# Fitting a nanobody to two helices of a transposase

The surface covered by this nanobody consists of two helices and a short adjoining loop on an IS200/IS605 family transposase from Chloroflexota.

Target sequence: MPYWQLFYHVVWATKNRTPLLTPEVEPIIYGFLRSKAIKMEATVFALNGTVDHVHMVVAIPPKIAVAKFIGQVKAVASTRFNKSGLSPTPFFWQEEYAVFSFDRKRLPNYIAYVERQKEHHTQGTTIPVLERTNGGIIRAVCEPATVYAVEEERWRQELLLLSELT

Starting nanobody: QWQLVESGGGLVQAGGSLRLSCTASGRTIKNDDVGWYRQTAGNEREWVAFIFVDGFTIYADSVKGRFTISRDNAKNTVYLQMNSLKPEDTAVYYCARHTDDPDDDPFEEYWGQGTPVTVSS

In silico complex, binder last:
């Protein structure tokens, strides 16, 4: 049996950032997300968000591709919700997501950040790189490959704030 | 092939209690989210309660505080304890596994025959 410690922060939004995660809907969608993650043998350490997006702190087994995991938890949750008859309004996610891996020493920091999502959005204490729900595009209009090397360090500076919030 | 069988319905006086059972055969139910629904004549089925695989429970507003959903994995059974019953709780009660996973077999969405509950005033 392999030994692994693979921890991720995953973030994604509702389609068009529509405020679908109301107080009535959120517990149901979150329940389905957790249930699918458990079925895929992942461990969810934190799950929270606002009316238009979700953060998950999760350990994913190495036998499961990260994209497969994220795609499956999203698809199963929305499909089950839409078939449940719990709301006349259909629930859809955005197609994209953003994911970062991190070491075990940072696990408490990521959990604390995600558990306080609603406070962070009210108080203006969000960490921009952890709120971006799609791939970081260094302006597609005209950017050569060298721009990526120069700007990679900005997200590292943003993540330093995570240590200060715990 | 597996199935869910509802039982425990019957006639009860208003203010009374009843416990419904949903027993699975052919596979374990411990890794499934299970919901209870009810249907009155001429109406669509309405959701009553869910229990998720991690034990978290949710209830429709009309039954909060009166109904309790629970799971006994050793008996492969989900229960709906219905207390303080009212005449408006009269319906056929169904349990269902939510089987809308895109990779799942559609026949896993089968509803049992249901168990009728009548609450007399």
């Amino acid at each position: 049996m392999p030994y692994w410690q693979l921890f991720y922060h995953v973030v994604w939004a509702t389609k068009n950032r529509t405020p679908l995660l109301t107080p009535e809907v959120e517990p149901i969608i979150y329940g389905f997300l957790r249930s699918k993650a458990i079925k895929m043998e992942a461990t969810v350490f934190a799950l929270n968000g606002t009316v238009d997006h979700v953060h998950m702190v999760v350990a994913i087994p190495p036998k499961i591709a990260v994209a497969k995991f994220i795609g499956q938890v999203k698809a199963v949750a929305s499909t089950r919700f839409n078939k449940s008859g719990l709301s006349p309004t259909p629930f859809f996610w955005q197609e994209e997501y953003a994911v970062f891996s991190f070491d075990r020493k940072r696990l408490p920091n990521y959990i604390a950040y995600v558990e306080r999502q609603k406070e962070h959005h009210t108080q203006g204490t969000t960490i921009p790189v952890l709120e971006r729900t799609n791939g970081g595009i260094i302006r597609a209009v005209c950017e050569p490959a060298t721009v990526y090397a120069v700007e990679e360090e900005r997200w590292r500076q943003e993540l330093l704030l995570l240590s200060e919030l715990t | 092939q597996w199935q869910l069988v509802e039982s425990g319905g019957g006639l009860v006086q208003a203010g009374g209690s009843l416990r419904l059972s949903c027993t699975a055969s052919g596979r374990t139910i411990k890794n499934d989210d299970v919901g209870w629904y009810r249907q009155t004549a001429g109406n669509e089925r309405e959701w009553v309660a869910f229990i998720f695989v991690d034990g978290f429970t949710i209830y429709a507003d009309s039954v909060k505080g009166r109904f309790t959903i629970s799971r006994d994995n050793a008996k492969n059974t989900v229960y709906l304890q219905m207390n303080s019953l009212k005449p408006e709780d009269t319906a056929v009660y169904y349990c269902a596994r939510h089987t809308d996973d895109p990779d799942d077999d559609p026949f896993e969405e089968y509803w049992g025959q249901g168990t009728p509950v009548t609450v007399s005033s």

On the target, one helix presents Ile28, Phe32 and Ile38 among polar and basic residues. The other presents Val76, Arg80, Lys83 and Ser84, with Leu86 in the loop beyond. Numbering is sequential along each chain and follows no antibody scheme. All structures and binding effects are computed, not measured. Each trial modifies the incumbent, the best design so far.

## 1. Positions 53 and 58

The binder's CDR2 receives phenylalanine in place of Val53, which rests on target Ser35 and Ile38, and tyrosine in place of Ile58, which touches target Ile28.

The pair is predicted to yield a far looser binder, so the starting design stays. No reliable complex emerges. Either ring may be too bulky for its site.

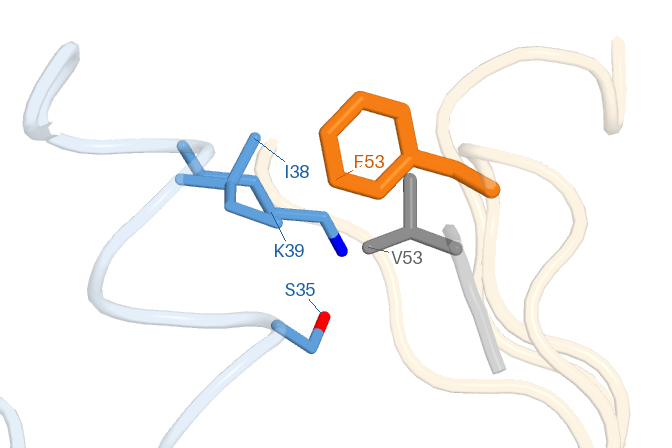
Phenylalanine in place of Val53, with the old side chain gray, the new one orange, and target Ser35, Ile38 and Lys39 blue. In every panel, a dashed line is a polar contact in that particular model; the text follows the consensus of the predictions, so the two can differ.

## 2. Positions 98 and 101

CDR3 takes leucine in place of both His98, which lies against target Arg80 and Ser84, and Asp101, which has no lasting contact.

The variant is expected to bind about as strongly as the incumbent and is set aside. Leu98 meets target Phe32 and Arg80, and its backbone hydrogen-bonds to the latter, perhaps offsetting the lost Ser84 contact. Leu101 finds no steady partner.

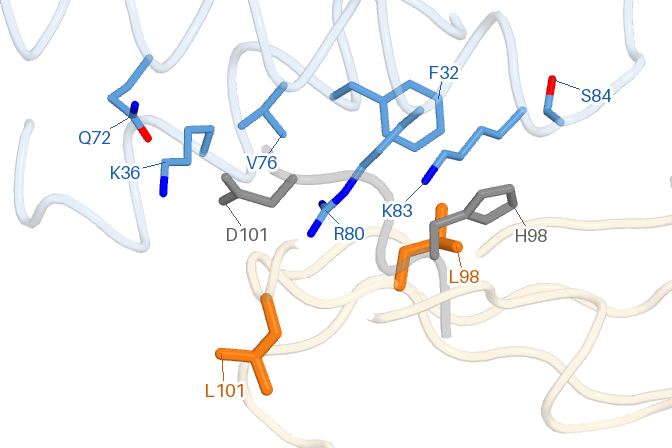
Leucine in place of His98 and Asp101, with target residues including Phe32, Arg80 and Ser84.

## 3. Positions 33 and 104

In CDR1, Asp33 touches target Phe32, hydrogen-bonds to Ser35 and forms a salt bridge with Arg80. This trial puts methionine in its place, and glutamate in place of the unengaged Asp104 in CDR3.

Together they greatly hinder predicted binding and are dropped. No dependable structure results, but uncharged methionine cannot keep the salt bridge, a plausible cause.

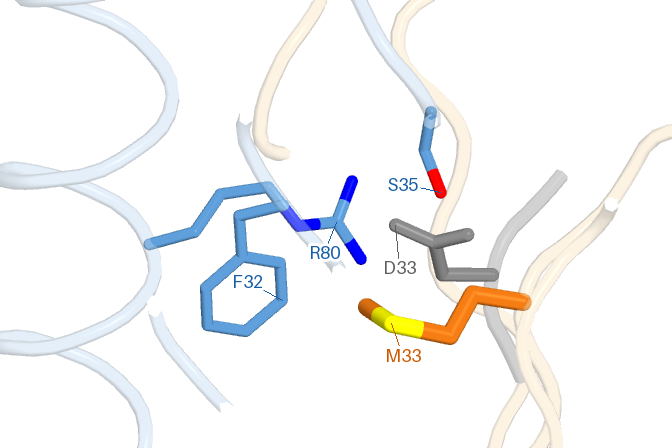
Methionine in place of Asp33, with target Phe32, Ser35 and Arg80.

## 4. Position 107

The sole substitution is tyrosine in place of Phe107, a CDR3 residue without a consistent target contact.

The binder shows a predicted gain in affinity and becomes the incumbent. Tyr107 settles on target Val76 and Thr79, while binder His98 reaches target Phe32 and binder Glu109 reaches target Ser84. The binder gives up a hydrogen bond from Tyr37 and a salt bridge from Asp100. A ring with a polar tip may suit this partly polar patch.

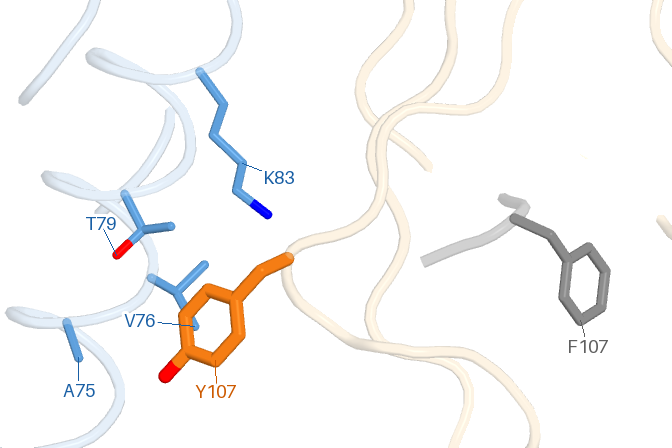
Tyrosine in place of Phe107, the old binder laid onto the new pose, with target Ala75, Val76, Thr79 and Lys83.

## 5. Position 107

Next comes methionine in place of Tyr107, the ring lying on target Val76 and Thr79.

The modelled complex seems more loosely bound, and tyrosine stays. Met107 only grazes target Lys83. Binder Tyr37 and Glu109 lose packing contacts, although Val53 gains a backbone hydrogen bond. A flexible chain apparently cannot reproduce tyrosine's fit against the helix.

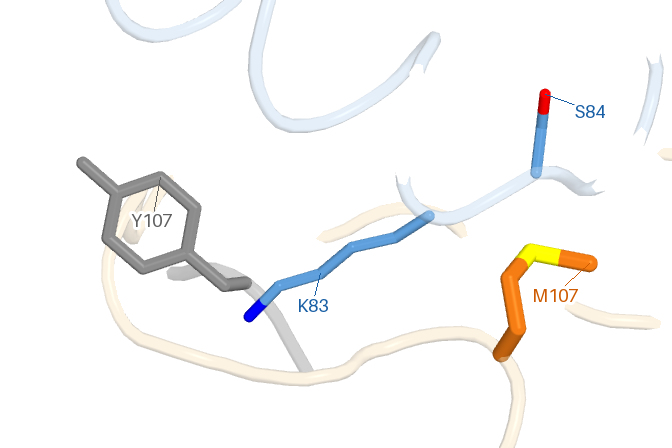
Methionine in place of Tyr107, the old binder laid onto the new pose, with target Lys83 and Ser84.

## 6. Positions 53 and 109

The binder takes isoleucine in place of Val53, beside target Ser35 and Ile38, and methionine in place of Glu109, a CDR3 residue that touches target Lys83 and hydrogen-bonds to Ser84.

These substitutions yield a binder predicted to be tighter, and both are carried forward. Ile53 contacts target Ser35 and Lys39, with a backbone hydrogen bond to the serine. Met109 rests on target Ser84, to whose backbone the binder's framework Tyr37 bonds again. Binder Phe52 also reaches target Ile28. Added packing may outweigh the glutamate's lost bonds, though neither substitution can be credited alone.

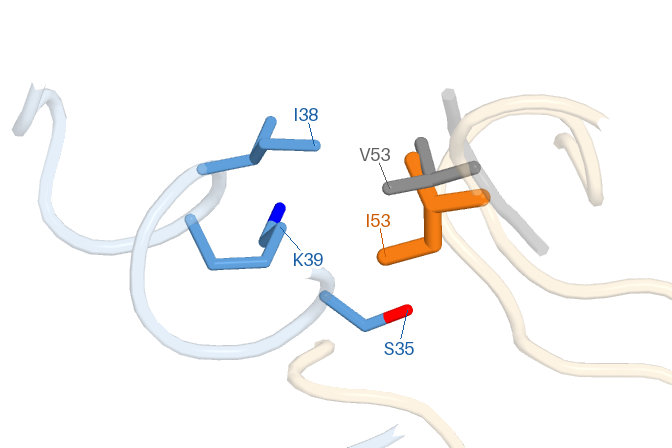
Isoleucine in place of Val53, with target Ser35, Ile38 and Lys39.

## 7. Positions 52 and 100

Phe52 in CDR2 covers target Ile28, Gly31 and Phe32, while Asp100 in CDR3 pairs with target Lys36 and Arg80. The trial puts asparagine in place of Phe52 and glutamate in place of Asp100.

By prediction, the variant binds far less strongly than the incumbent, which stands. Its position on the target is uncertain. Glutamate preserves the charge, so removal of the ring is the likelier cause.

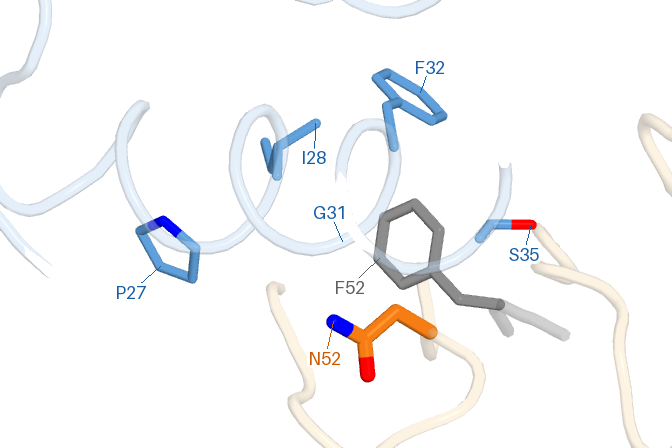
Asparagine in place of Phe52, with target residues including Ile28, Gly31 and Phe32.

## 8. Positions 31 and 53

CDR1 receives glutamate in place of Asn31, which brushes target Lys39. CDR2 receives leucine in place of Ile53, which contacts target Ser35 and Lys39.

The combination is computed to be binding-neutral and is not kept. Glu31 forms a salt bridge with target Lys39, and Leu53 adds target Ile38 to its predecessor's contacts. These additions do not explain the tie, though surface salt bridges often contribute little in water.

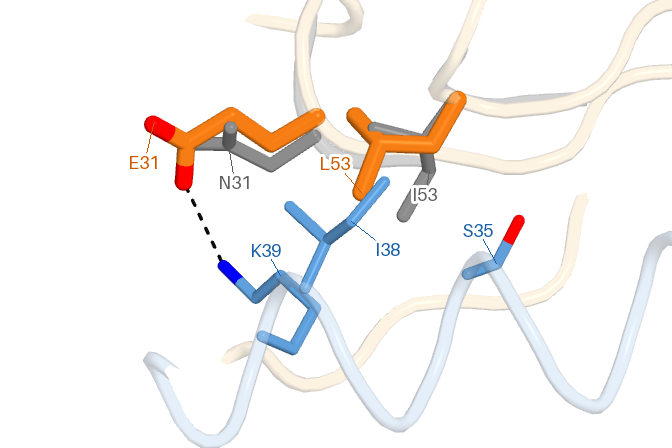
Leucine in place of Ile53 and glutamate in place of Asn31, with target Ser35, Ile38 and Lys39.

## 9. Position 106

Here CDR3 has glycine in place of Pro106, whose backbone accepts a hydrogen bond from target Arg80.

After this substitution the binder is expected to lose affinity, so proline remains. Gly106 scarcely reaches the arginine, and binder Phe52 and Glu108 each lose a contact. Target Lys39 gains a hydrogen bond with binder Asn31 but also lies near the like charge of binder Arg27. Proline's rigidity probably holds the loop in its binding shape.

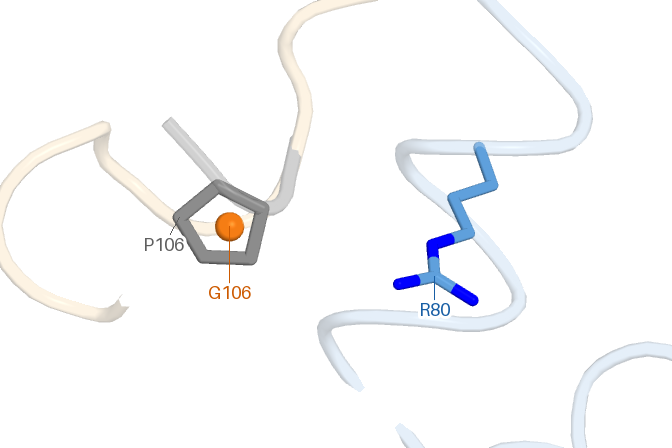
Glycine in place of Pro106, with target Arg80.

## 10. Positions 98 and 104

Binder His98 now touches target Phe32 and Arg80 and hydrogen-bonds to Ser84. Tyrosine goes in its place, with glutamine in place of Asp104, which has no steady partner.

With both, the modelled complex seems more tightly bound, giving a new incumbent. Tyr98 lies against all three target residues and hydrogen-bonds to the backbones of Arg80 and Ser84. Gln104 stays unengaged, which suggests, without proving, that tyrosine's reach to the helix end matters more.

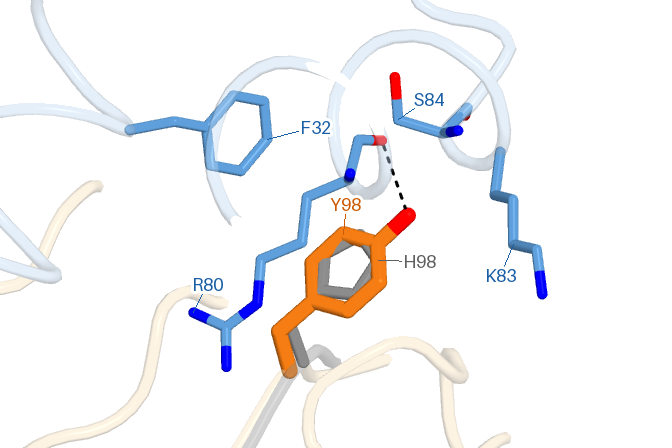
Tyrosine in place of His98, with target Phe32, Arg80, Lys83 and Ser84.

## 11. Positions 52 and 99

This trial puts threonine in place of Phe52, over target Ile28, Gly31 and Phe32, and alanine in place of CDR3's Thr99, whose backbone bonds to target Arg80.

The pair yields a much looser predicted binder and is discarded. Both new residues only skim the target, binder Asp33 loses its salt bridge, and Ile53 loses its hydrogen bond. A new bridge from binder Asp32 to target Lys39 does not make up the difference. Threonine is probably too small to fill the space above Gly31, though alanine may share responsibility.

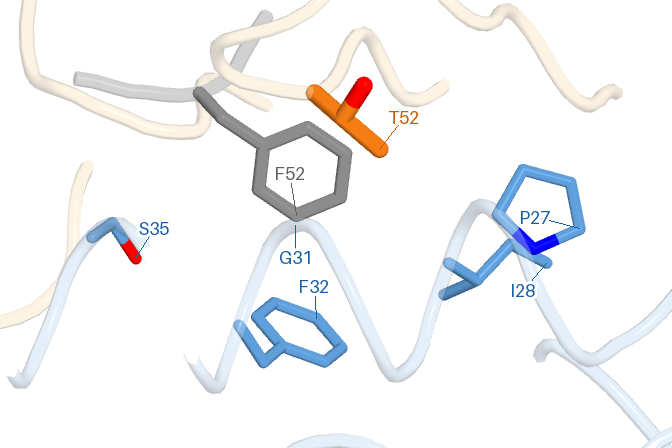
Threonine in place of Phe52, with target residues including Pro27, Ile28 and Gly31.

## 12. Positions 33 and 98

The binder takes serine in place of Asp33 and lysine in place of Tyr98. Both old residues touch target Phe32 and hold Arg80, one by its charge and the other by its backbone.

The variant is predicted to bind far less strongly, and the incumbent stays. There is no trustworthy pose to inspect, but removing an acid and adding a base beside an arginine is likely unfavorable.

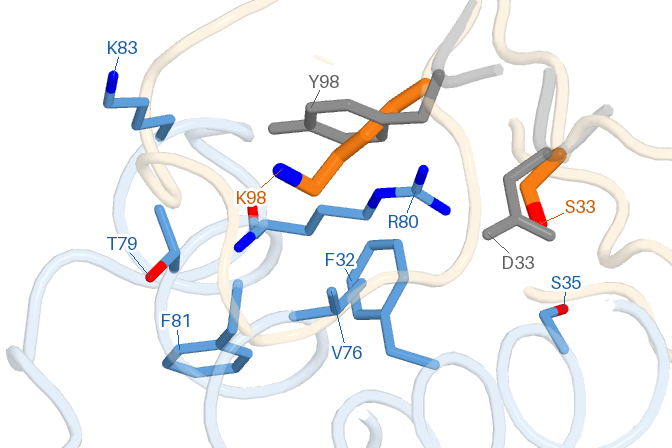
Lysine in place of Tyr98 and serine in place of Asp33, laid onto the earlier design's pose, with target residues including Phe32, Ser35 and Arg80.

## 13. Position 98

Leucine now stands alone in place of Tyr98, which contacts target Phe32, Arg80 and Ser84.

This hinders predicted binding, so tyrosine is retained. Leu98 still meets Phe32 and Arg80, but loses Ser84 and both hydrogen bonds to the target backbone. Consistent with trial 2, leucine seems to supply packing without tyrosine's polar anchor.

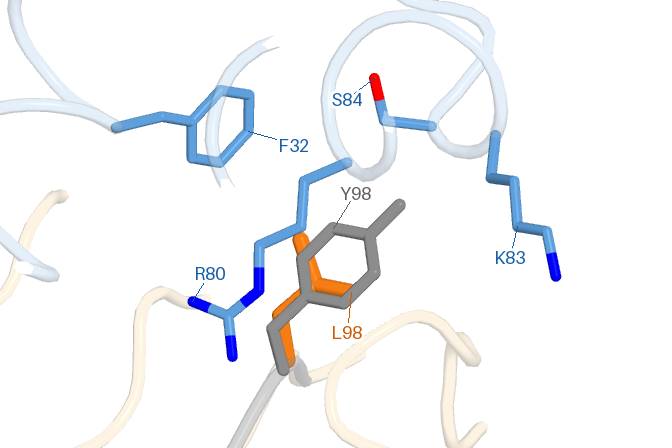
Leucine in place of Tyr98, with target Phe32, Arg80, Lys83 and Ser84.

## 14. Positions 52 and 56

CDR2 receives glycine in place of Phe52, which spans target Ile28, Gly31 and Phe32, and leucine in place of Phe56, which rests on target Pro27.

The binder shows a large computed loss in affinity, and neither substitution is kept. It cannot be placed reliably on the target. All three variants lacking Phe52 fare badly, implicating that ring, although each carries a second substitution.

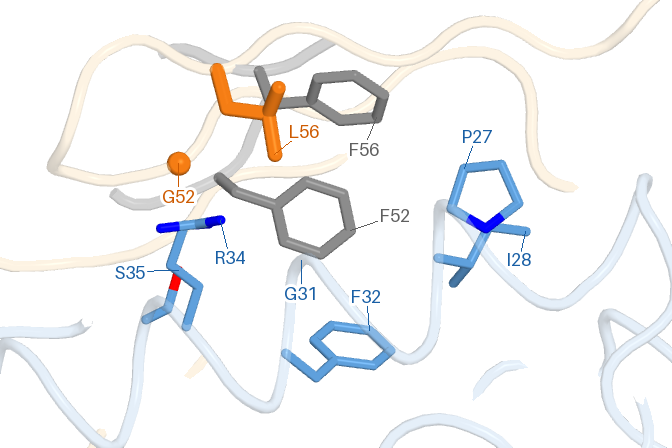
Glycine in place of Phe52 and leucine in place of Phe56, with target residues including Pro27, Ile28, Gly31 and Phe32.

## 15. Position 100

The substitution is glutamate in place of Asp100, which forms salt bridges with target Lys36 and Arg80 and touches Lys39.

The modelled complex seems just as tightly bound, and aspartate stays. Glu100 keeps both bridges and adds packing against Lys36, while binder Thr99 loses its backbone bond to target Arg80. Either acid apparently serves, which points again to Phe52 in trial 7.

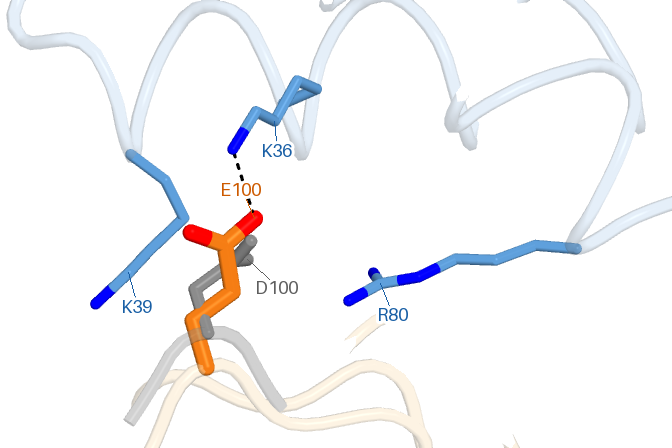
Glutamate in place of Asp100, with target Lys36, Lys39 and Arg80.

## What the target wants

The best design comes from trial 10 and is predicted to bind far better than the start. It carries Ile53, Tyr98, Gln104, Tyr107 and Met109.

Final nanobody: QWQLVESGGGLVQAGGSLRLSCTASGRTIKNDDVGWYRQTAGNEREWVAFIFIDGFTIYADSVKGRFTISRDNAKNTVYLQMNSLKPEDTAVYYCARYTDDPDQDPYEMYWGQGTPVTVSS

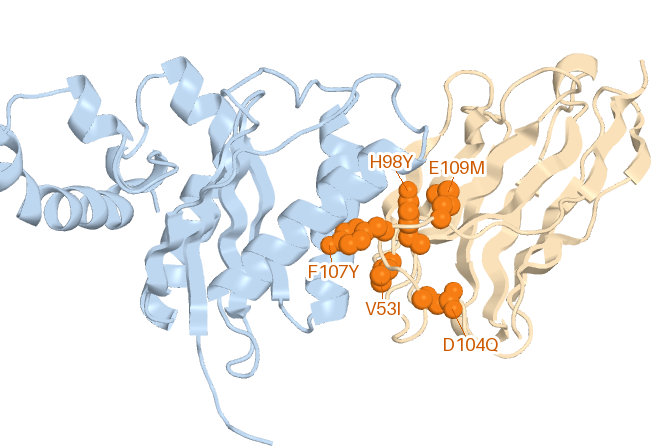
The final complex, with the target pale blue, the binder pale orange and side chains that differ from the start as orange spheres.

Along the first helix, the predictions favor a binder with phenylalanine at 52, over target Gly31, and an aliphatic side chain such as isoleucine at 53. Around target Arg80, they favor acids at binder positions 33 and 100 and a rigid proline at 106. Along the second helix, they favor tyrosines at 98, bonding to the target backbone, and at 107, covering target Val76 and Thr79. Methionine is accommodated at 109.

The predictions disfavor leucine in place of Tyr98, glycine at 106 and methionine at 107. On the less certain evidence of paired substitutions, they also argue against small residues at 52, losing the acid at 33, lysine at 98, and aromatic rings at 53 and 58 together.